# Fitting a nanobody to a Bacillales nucleoside deaminase

The target is a nucleoside deaminase from Bacillales: MNQKDYMQTAIDLASKNVRMTKGTPFGAVIVKDGEIIASGANDVHIIHDPTAHAEIQAIRQACEKLGREILDDCELYASGEPCSMCLGAIHWAGFKAVYFAADMDVSVKEGLTVTREPGSIPVKQLDMEGHEEEPFVLWRQLESNTTK

The starting binder is a nanobody: QVQLVESGGGLVQAGGSLRLSCAASGNLSRVYAVGWYRQTPGSQRELVATIMLIVGSTAGNTNYVDSVKGRFTISGDNAKNTVYLQMSSLKPEDTAVYYCNLDNSLFVGDPEYEYWGQGTQVTVSS

Backbone model:
Amino acid sequence: MNQKDYMQTAIDLASKNVRMTKGTPFGAVIVKDGEIIASGANDVHIIHDPTAHAEIQAIRQACEKLGREILDDCELYASGEPCSMCLGAIHWAGFKAVYFAADMDVSVKEGLTVTREPGSIPVKQLDMEGHEEEPFVLWRQLESNTTK
Amino acid sequence: QVQLVESGGGLVQAGGSLRLSCAASGNLSRVYAVGWYRQTPGSQRELVATIMLIVGSTAGNTNYVDSVKGRFTISGDNAKNTVYLQMSSLKPEDTAVYYCNLDNSLFVGDPEYEYWGQGTQVTVSS
Repeated sequence: MNQKDYMQTAIDLASKNVRMTKGTPFGAVIVKDGEIIASGANDVHIIHDPTAHAEIQAIRQACEKLGREILDDCELYASGEPCSMCLGAIHWAGFKAVYFAADMDVSVKEGLTVTREPGSIPVKQLDMEGHEEEPFVLWRQLESNTTK
Repeated sequence: QVQLVESGGGLVQAGGSLRLSCAASGNLSRVYAVGWYRQTPGSQRELVATIMLIVGSTAGNTNYVDSVKGRFTISGDNAKNTVYLQMSSLKPEDTAVYYCNLDNSLFVGDPEYEYWGQGTQVTVSS
């Protein structure tokens, strides 16, 4: 299979998702050594998980299958342009390369929610009088004992 | 044409386990879906679990109805073109004829590419 075949598979997953679940038209596949090892479709409305985007579902499946958190020998093919949440997950996974087909304008034209505005939610640091550091002290102590 | 062969049904005590199998042969689309349905006399078939599959891949995407979540697991074996339903913690209300369904269609208006197995009886005694 070539890159267009992998992308077509992601697109076909998106189509099947719409047909089978009435879900949003997004699919993704993860390729390692020329083989599709993981896939995802948008399950947000099925499992009531706002993070269950096609890319996230595929990443979770690949990591579980490979028993690791880093996918630096893998490529991701997403049928639609990844949102900011999925790009964050993609960067944490460290993919060798990421490809997408439909740009975000296609999704916007169809009235799909492509992002949520992050600046609308207050993010505040609470003063915990140093207690916030207690887990890091414990971690340092355990690392010192393990390395010895 | 796709043909489906179901197996694995039978009689089991409440709390027990069974594994249903659905072996597919024929021309499968690049992406296809397999579902397990169940039916009691006088009722319509109800969906139990689905898996979306990719030909030549171990990848799959699963979904379950609430009444079986945590008890049933759907999975695929691409080497055998076979889908399994592992049923555990079985209850008398799980008693039904279980049908395998394969949906080979991608688009609205495709020729009918939906296929059904013959059904296999699962009976859970109290």

The site includes a helix of the target bearing D5, Q8, T9, D12, L13, K16, N17, R19 and M20, a strand running through I36, A38 and S39, and nearby I46, Q61 and K65. The nanobody's CDR1 and CDR3 meet the helix, while CDR2 reaches across to the strand. Numbering is sequential along each chain and follows no antibody scheme.

All structures and effects on binding are computed, not measured. Every change is in the binder, and each mutant is compared with the parent sequence, the best design up to that point.

## 1. R30->N + A59->M

If these changes go ahead, the parent sequence is predicted to remain by far the better binder. In CDR1, R30 forms a salt bridge with target D12 and lies against Q8 and T9. In CDR2, A59 rests on target A38 and S39. The mutant has no reliable pose. Asparagine removes the charge and methionine may crowd the strand, so either could be responsible.

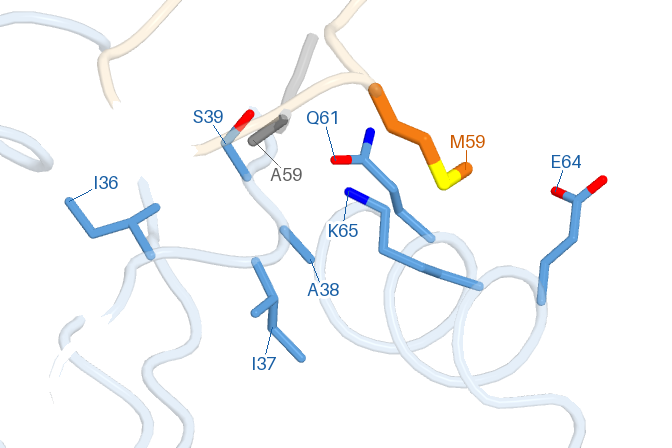
A59->M near target A38 and S39, laid onto the parent's pose, with the old side chain gray, the new one orange and target residues blue. In every panel, a dashed line is a polar contact in that particular model; the text counts only contacts that most of the models share.

## 2. V31->P + D103->Q

The predicted verdict is greatly reduced binding. V31 of CDR1 sits against target D12, L13 and K16, and D103 of CDR3 pairs with the positive charges of K16 and R19. Glutamine cannot form those salt bridges, and proline may distort CDR1. The model cannot place this mutant with confidence.

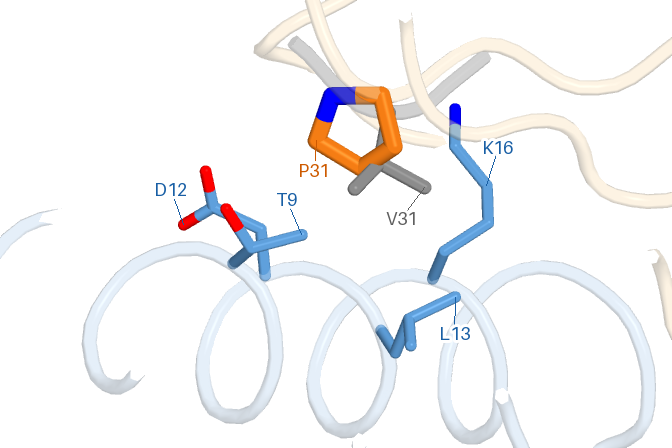
V31->P near target D12, L13 and K16, laid onto the parent's pose.

## 3. M52->L + N104->D

Against the parent sequence, the computed outcome is strongly negative for binding. M52 of CDR2 leans on target K16, which N104 of CDR3 only grazes. No dependable pose emerges. Shorter, branched leucine may fit poorly, but its effect cannot be separated from that of the new charge.

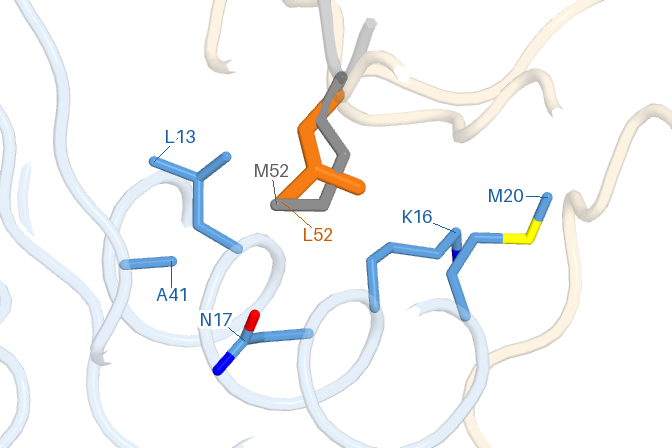
M52->L with target L13, K16, N17, M20 and A41.

## 4. V31->E + A59->Y

In predicted binding, the advantage goes to the parent sequence by a wide margin. Glutamate brings a negative charge to a position touching target D12 and L13, and tyrosine puts a large ring where a methyl group meets the strand. Repulsion and crowding are both plausible, though the pose is too uncertain to show either.

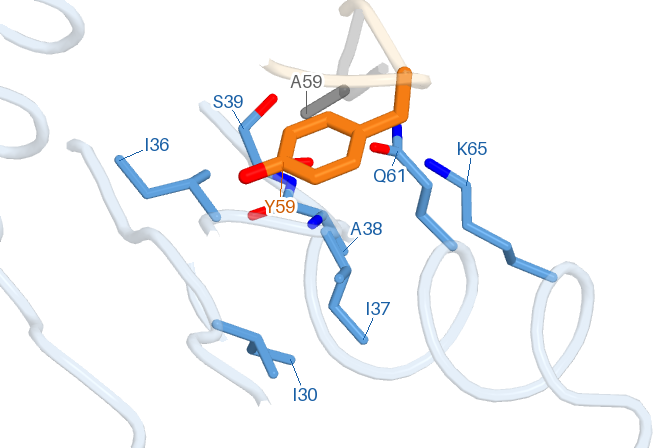
A59->Y near target I36, A38 and S39, laid onto the parent's pose.

## 5. L106->S + F107->Y

With these CDR3 changes, the parent sequence is expected to be outperformed. L106 lies against target D12 and F107 brushes R19, whereas neither replacement keeps a steady contact. Elsewhere, binder S105 gains a hydrogen bond to target R19, and binder N61 takes over from A59 against target S39. The benefit may be indirect, with a more polar loop settling differently. This mutant becomes the parent sequence.

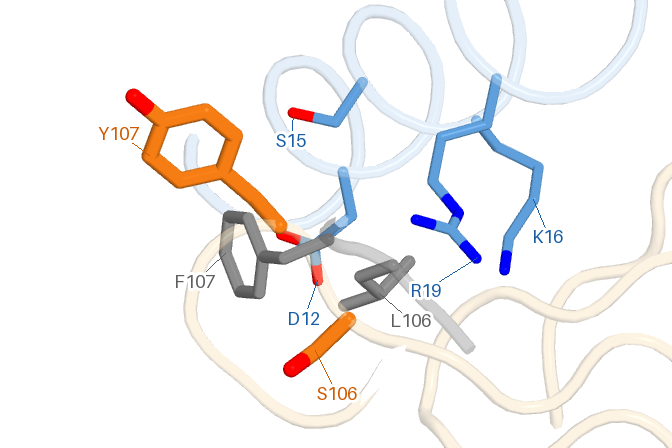
L106->S + F107->Y near target D12, K16 and R19.

## 6. D103->E + S105->A

The modelled verdict is reduced binding. E103 keeps the salt bridge to target K16 but loses the one to R19, along with a backbone hydrogen bond to K16. A105 retains its own backbone bond to K16 but has no hydroxyl for R19. Both changes release the same arginine, which probably accounts for the decline.

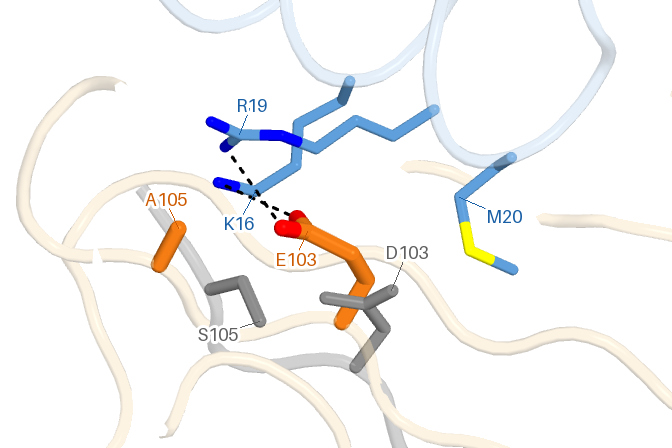
D103->E + S105->A with target K16, R19 and M20.

## 7. V31->M + P111->W

Compared with the parent sequence, the computed result is negative for binding. M31 touches the same target residues as valine (T9, D12, L13 and K16), and CDR3 position 111 has no lasting contact before or after. Neighbouring contacts shift, with binder D103 losing its backbone bond to target K16 and its packing on M20. The added bulk may unsettle the fit without reaching new surface.

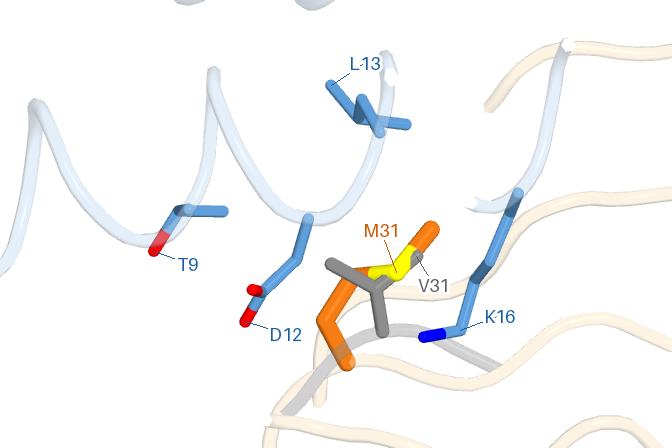
V31->M with target T9, D12, L13 and K16.

## 8. R30->I + A59->L

The predicted advantage lies heavily with the parent sequence. There, R30 forms a salt bridge with target D5 and rests on T9, while A59 touches A38. Isoleucine cannot pair with the acid, and leucine may be too large beside the strand. No trustworthy pose is found.

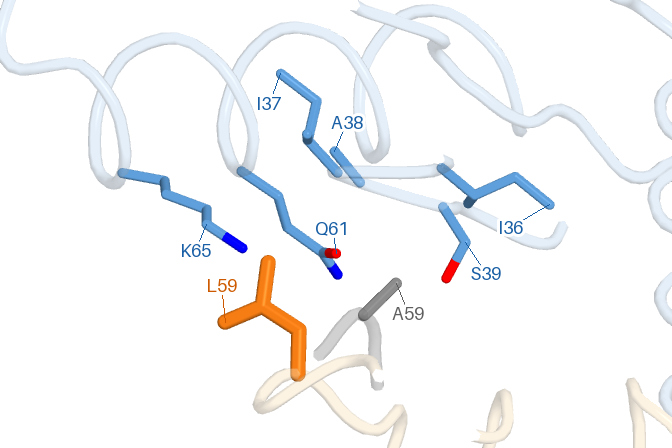
A59->L near target I36, A38 and S39.

## 9. Y113->W + E114->D

If these CDR3 changes are made, the mutant is predicted to outperform the parent sequence. Neither old residue holds a steady contact. D114 also makes none, but W113 packs against target R19, and a broad indole ring suits arginine's flat, charged end. Binder T50 also gains target M20 and T21, while V31 trades packing on K16 for a backbone hydrogen bond and D103 loses its backbone bond to that lysine. Tryptophan is the likelier contributor, although it is not tested alone. Both changes are carried forward.

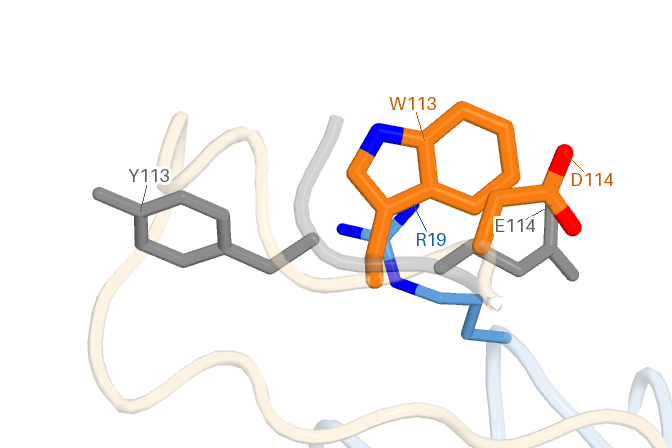
Y113->W + E114->D near target R19, with the old binder laid onto the new pose.

## 10. M52->L + A59->D

The verdict from the model is sharply reduced binding. M52 spans target L13, K16 and N17, whereas leucine misses L13. D59 leaves target A38 for Q61, and binder S57 loses its hydrogen bond to the backbone of target I36. CDR2 appears to loosen from helix and strand together.

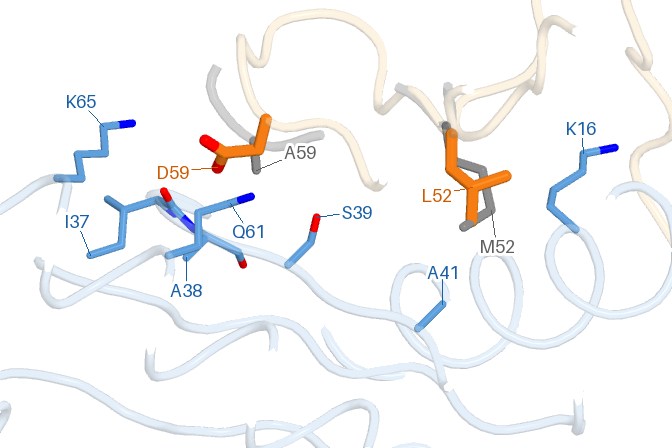
M52->L + A59->D with target K16, A38, S39 and Q61.

## 11. R30->I + W113->F

Set against the parent sequence, the computed outcome is negative for binding. I30 gives up the salt bridge to target D5 and the packing on Q8, and only skims T9. The smaller ring of F113 does not hold target R19. A pose survives here despite I30, which hints that L59 contributed to the larger loss in mutant 8, though the parents differ.

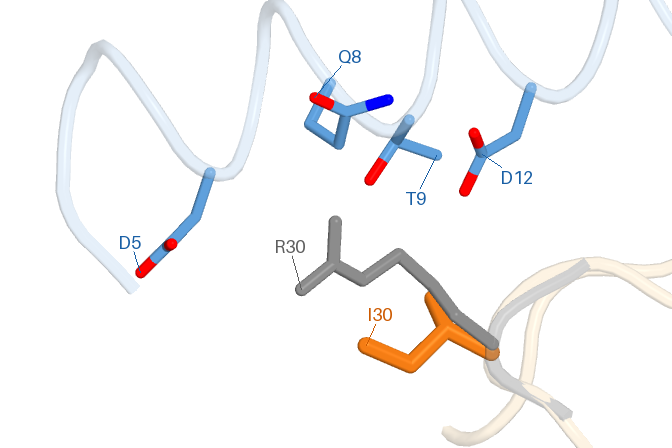
R30->I with target D5, Q8, T9 and D12.

## 12. V108->P + G109->D

In predicted binding, mutant and parent sequence are roughly tied. Neither original CDR3 residue engages the target consistently. P108 gains a backbone hydrogen bond to target R19, with no evident benefit, and D109 finds no partner. This stretch seems tolerant, and the parent is retained.

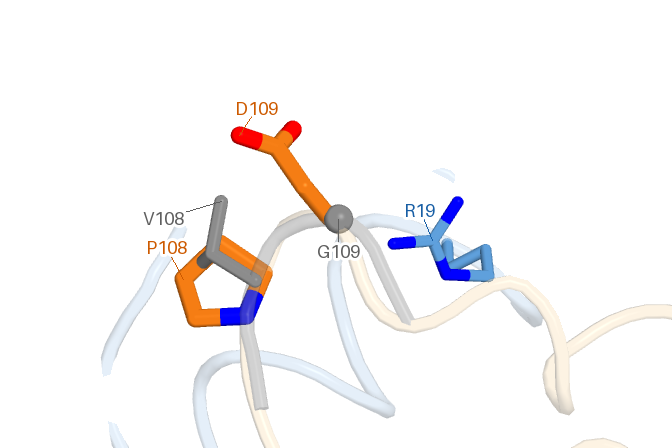
V108->P + G109->D near target R19.

## 13. Y107->F + W113->Y

If both positions revert to their starting residues, the parent sequence is expected to stay the better binder. F107 only brushes target R19, and Y113 loses tryptophan's contact with it. Binder T50 also slips off target T21. Together with mutant 11, this suggests that a single six-membered ring at 113 covers the arginine less well.

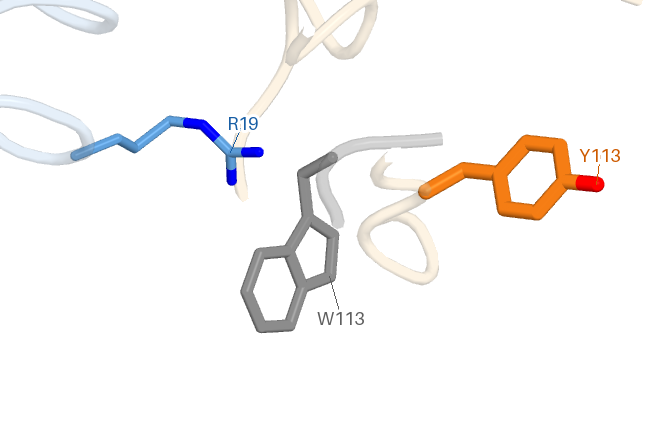
W113->Y near target R19.

## 14. S105->D + V108->P

The predicted verdict is weaker binding. D105 keeps the backbone bond to target K16 and exchanges serine's other hydrogen bond to that lysine for a salt bridge with R19. P108 has no stable contact. Meanwhile, binder T50 loses target T21 and binder M52 loses target L13. The new charge pair apparently does not repay the disturbed fit.

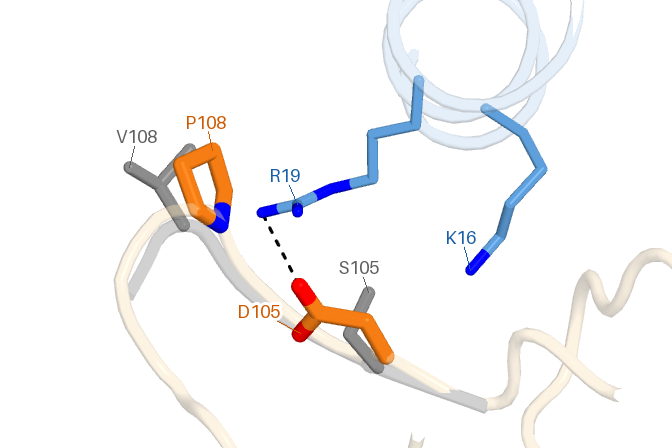
S105->D + V108->P with target K16 and R19.

## 15. V34->T + S57->F

Relative to the parent sequence, the computed outcome is strongly negative for binding. V34 of CDR1 scarcely reaches target M20, while S57 of CDR2 hydrogen-bonds to the backbone of I36. Phenylalanine replaces the hydroxyl with bulk, and threonine adds polarity where it may disturb the nanobody's own packing. The pose is unreliable, so the cause remains open.

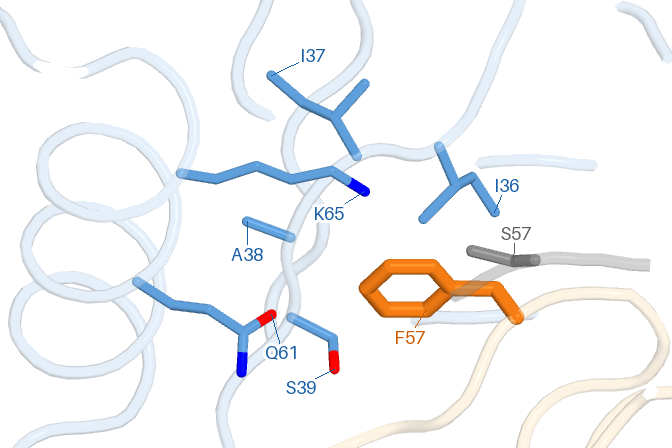
S57->F near target I36, I37 and A38.

## 16. M52->F + V108->P

The predicted advantage goes to the mutant. F52 keeps methionine's contacts with target L13, K16 and N17 and extends to M20 and A41, so the ring seems to fill a largely nonpolar hollow between helix and strand. Binder N63 gains target D43, while V31 loses its backbone bond to K16. P108 makes no steady contact and brought no gain in its earlier pairings, which points to phenylalanine without proving it. Both changes enter the parent sequence.

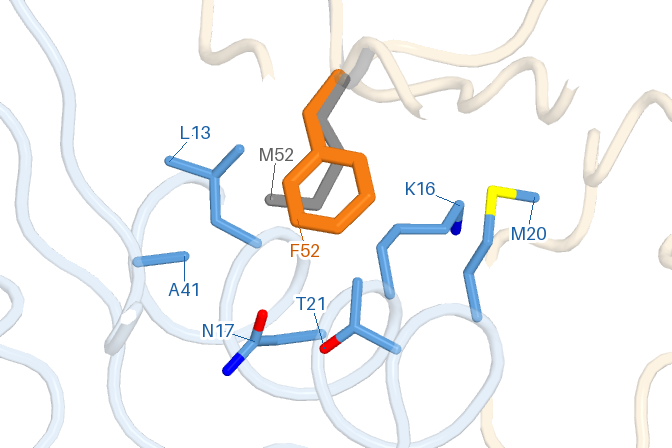
M52->F with target L13, K16, N17, M20 and A41.

## 17. A59->G + S105->T

With these changes, the parent sequence is predicted to be much the better binder. T105 preserves serine's hydrogen bonds to target K16. G59, however, loses the contact with target A38, and binder N61 no longer packs on S39. Removing the methyl group and loosening the backbone may weaken the hold on the strand, although threonine could share the cost.

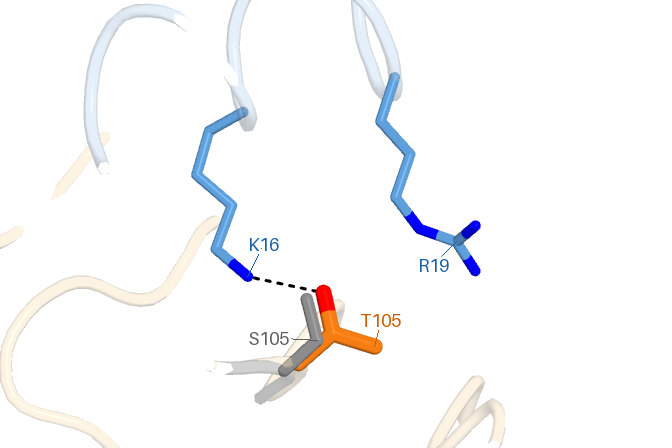
S105->T with target K16 and R19.

## The resulting design

The best design is mutant 16: QVQLVESGGGLVQAGGSLRLSCAASGNLSRVYAVGWYRQTPGSQRELVATIFLIVGSTAGNTNYVDSVKGRFTISGDNAKNTVYLQMSSLKPEDTAVYYCNLDNSSYPGDPEWDYWGQGTQVTVSS

It carries M52->F + L106->S + F107->Y + V108->P + Y113->W + E114->D. It is predicted to bind far better than the starting nanobody, and its modelled interface is confident.

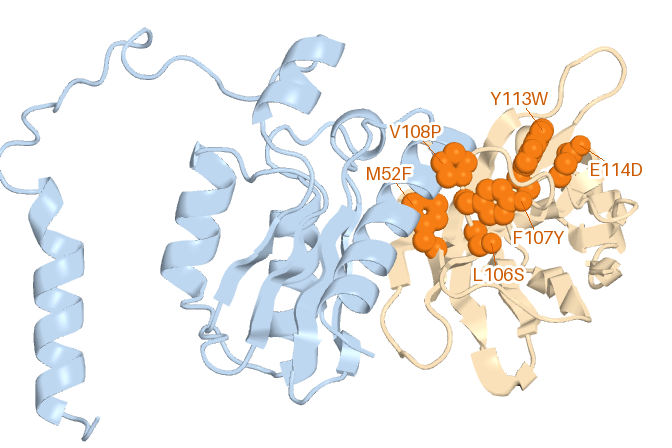
The final complex, with the target pale blue, the binder pale orange and side chains that differ from the start as orange spheres.

## What this target wants from a binder

Along the target helix, the predictions favor a long, positive side chain at binder position 30 to pair with D5, a compact valine at 31 against T9, D12 and L13, and an aromatic ring at 52 reaching from L13 to M20 and A41. Target K16 and R19 are best served by a short acid at 103, serine at 105 and tryptophan at 113.

At the strand, they favor small binder residues: serine at 57 to bond with the backbone of target I36, and alanine at 59 against A38. Binder T58, G60, N61 and N63 extend the modelled interface through hydrogen bonds to target K65, Q61, S39 and D43.

Since changes come in pairs, individual assignments remain inferences. The predictions argue against removing the charge at 30 or 103, placing leucine at 52, adding bulk at 57 or shrinking the ring at 113. Most consistently, every mutant that replaces A59, whether with something larger, charged or smaller, is predicted to bind far worse.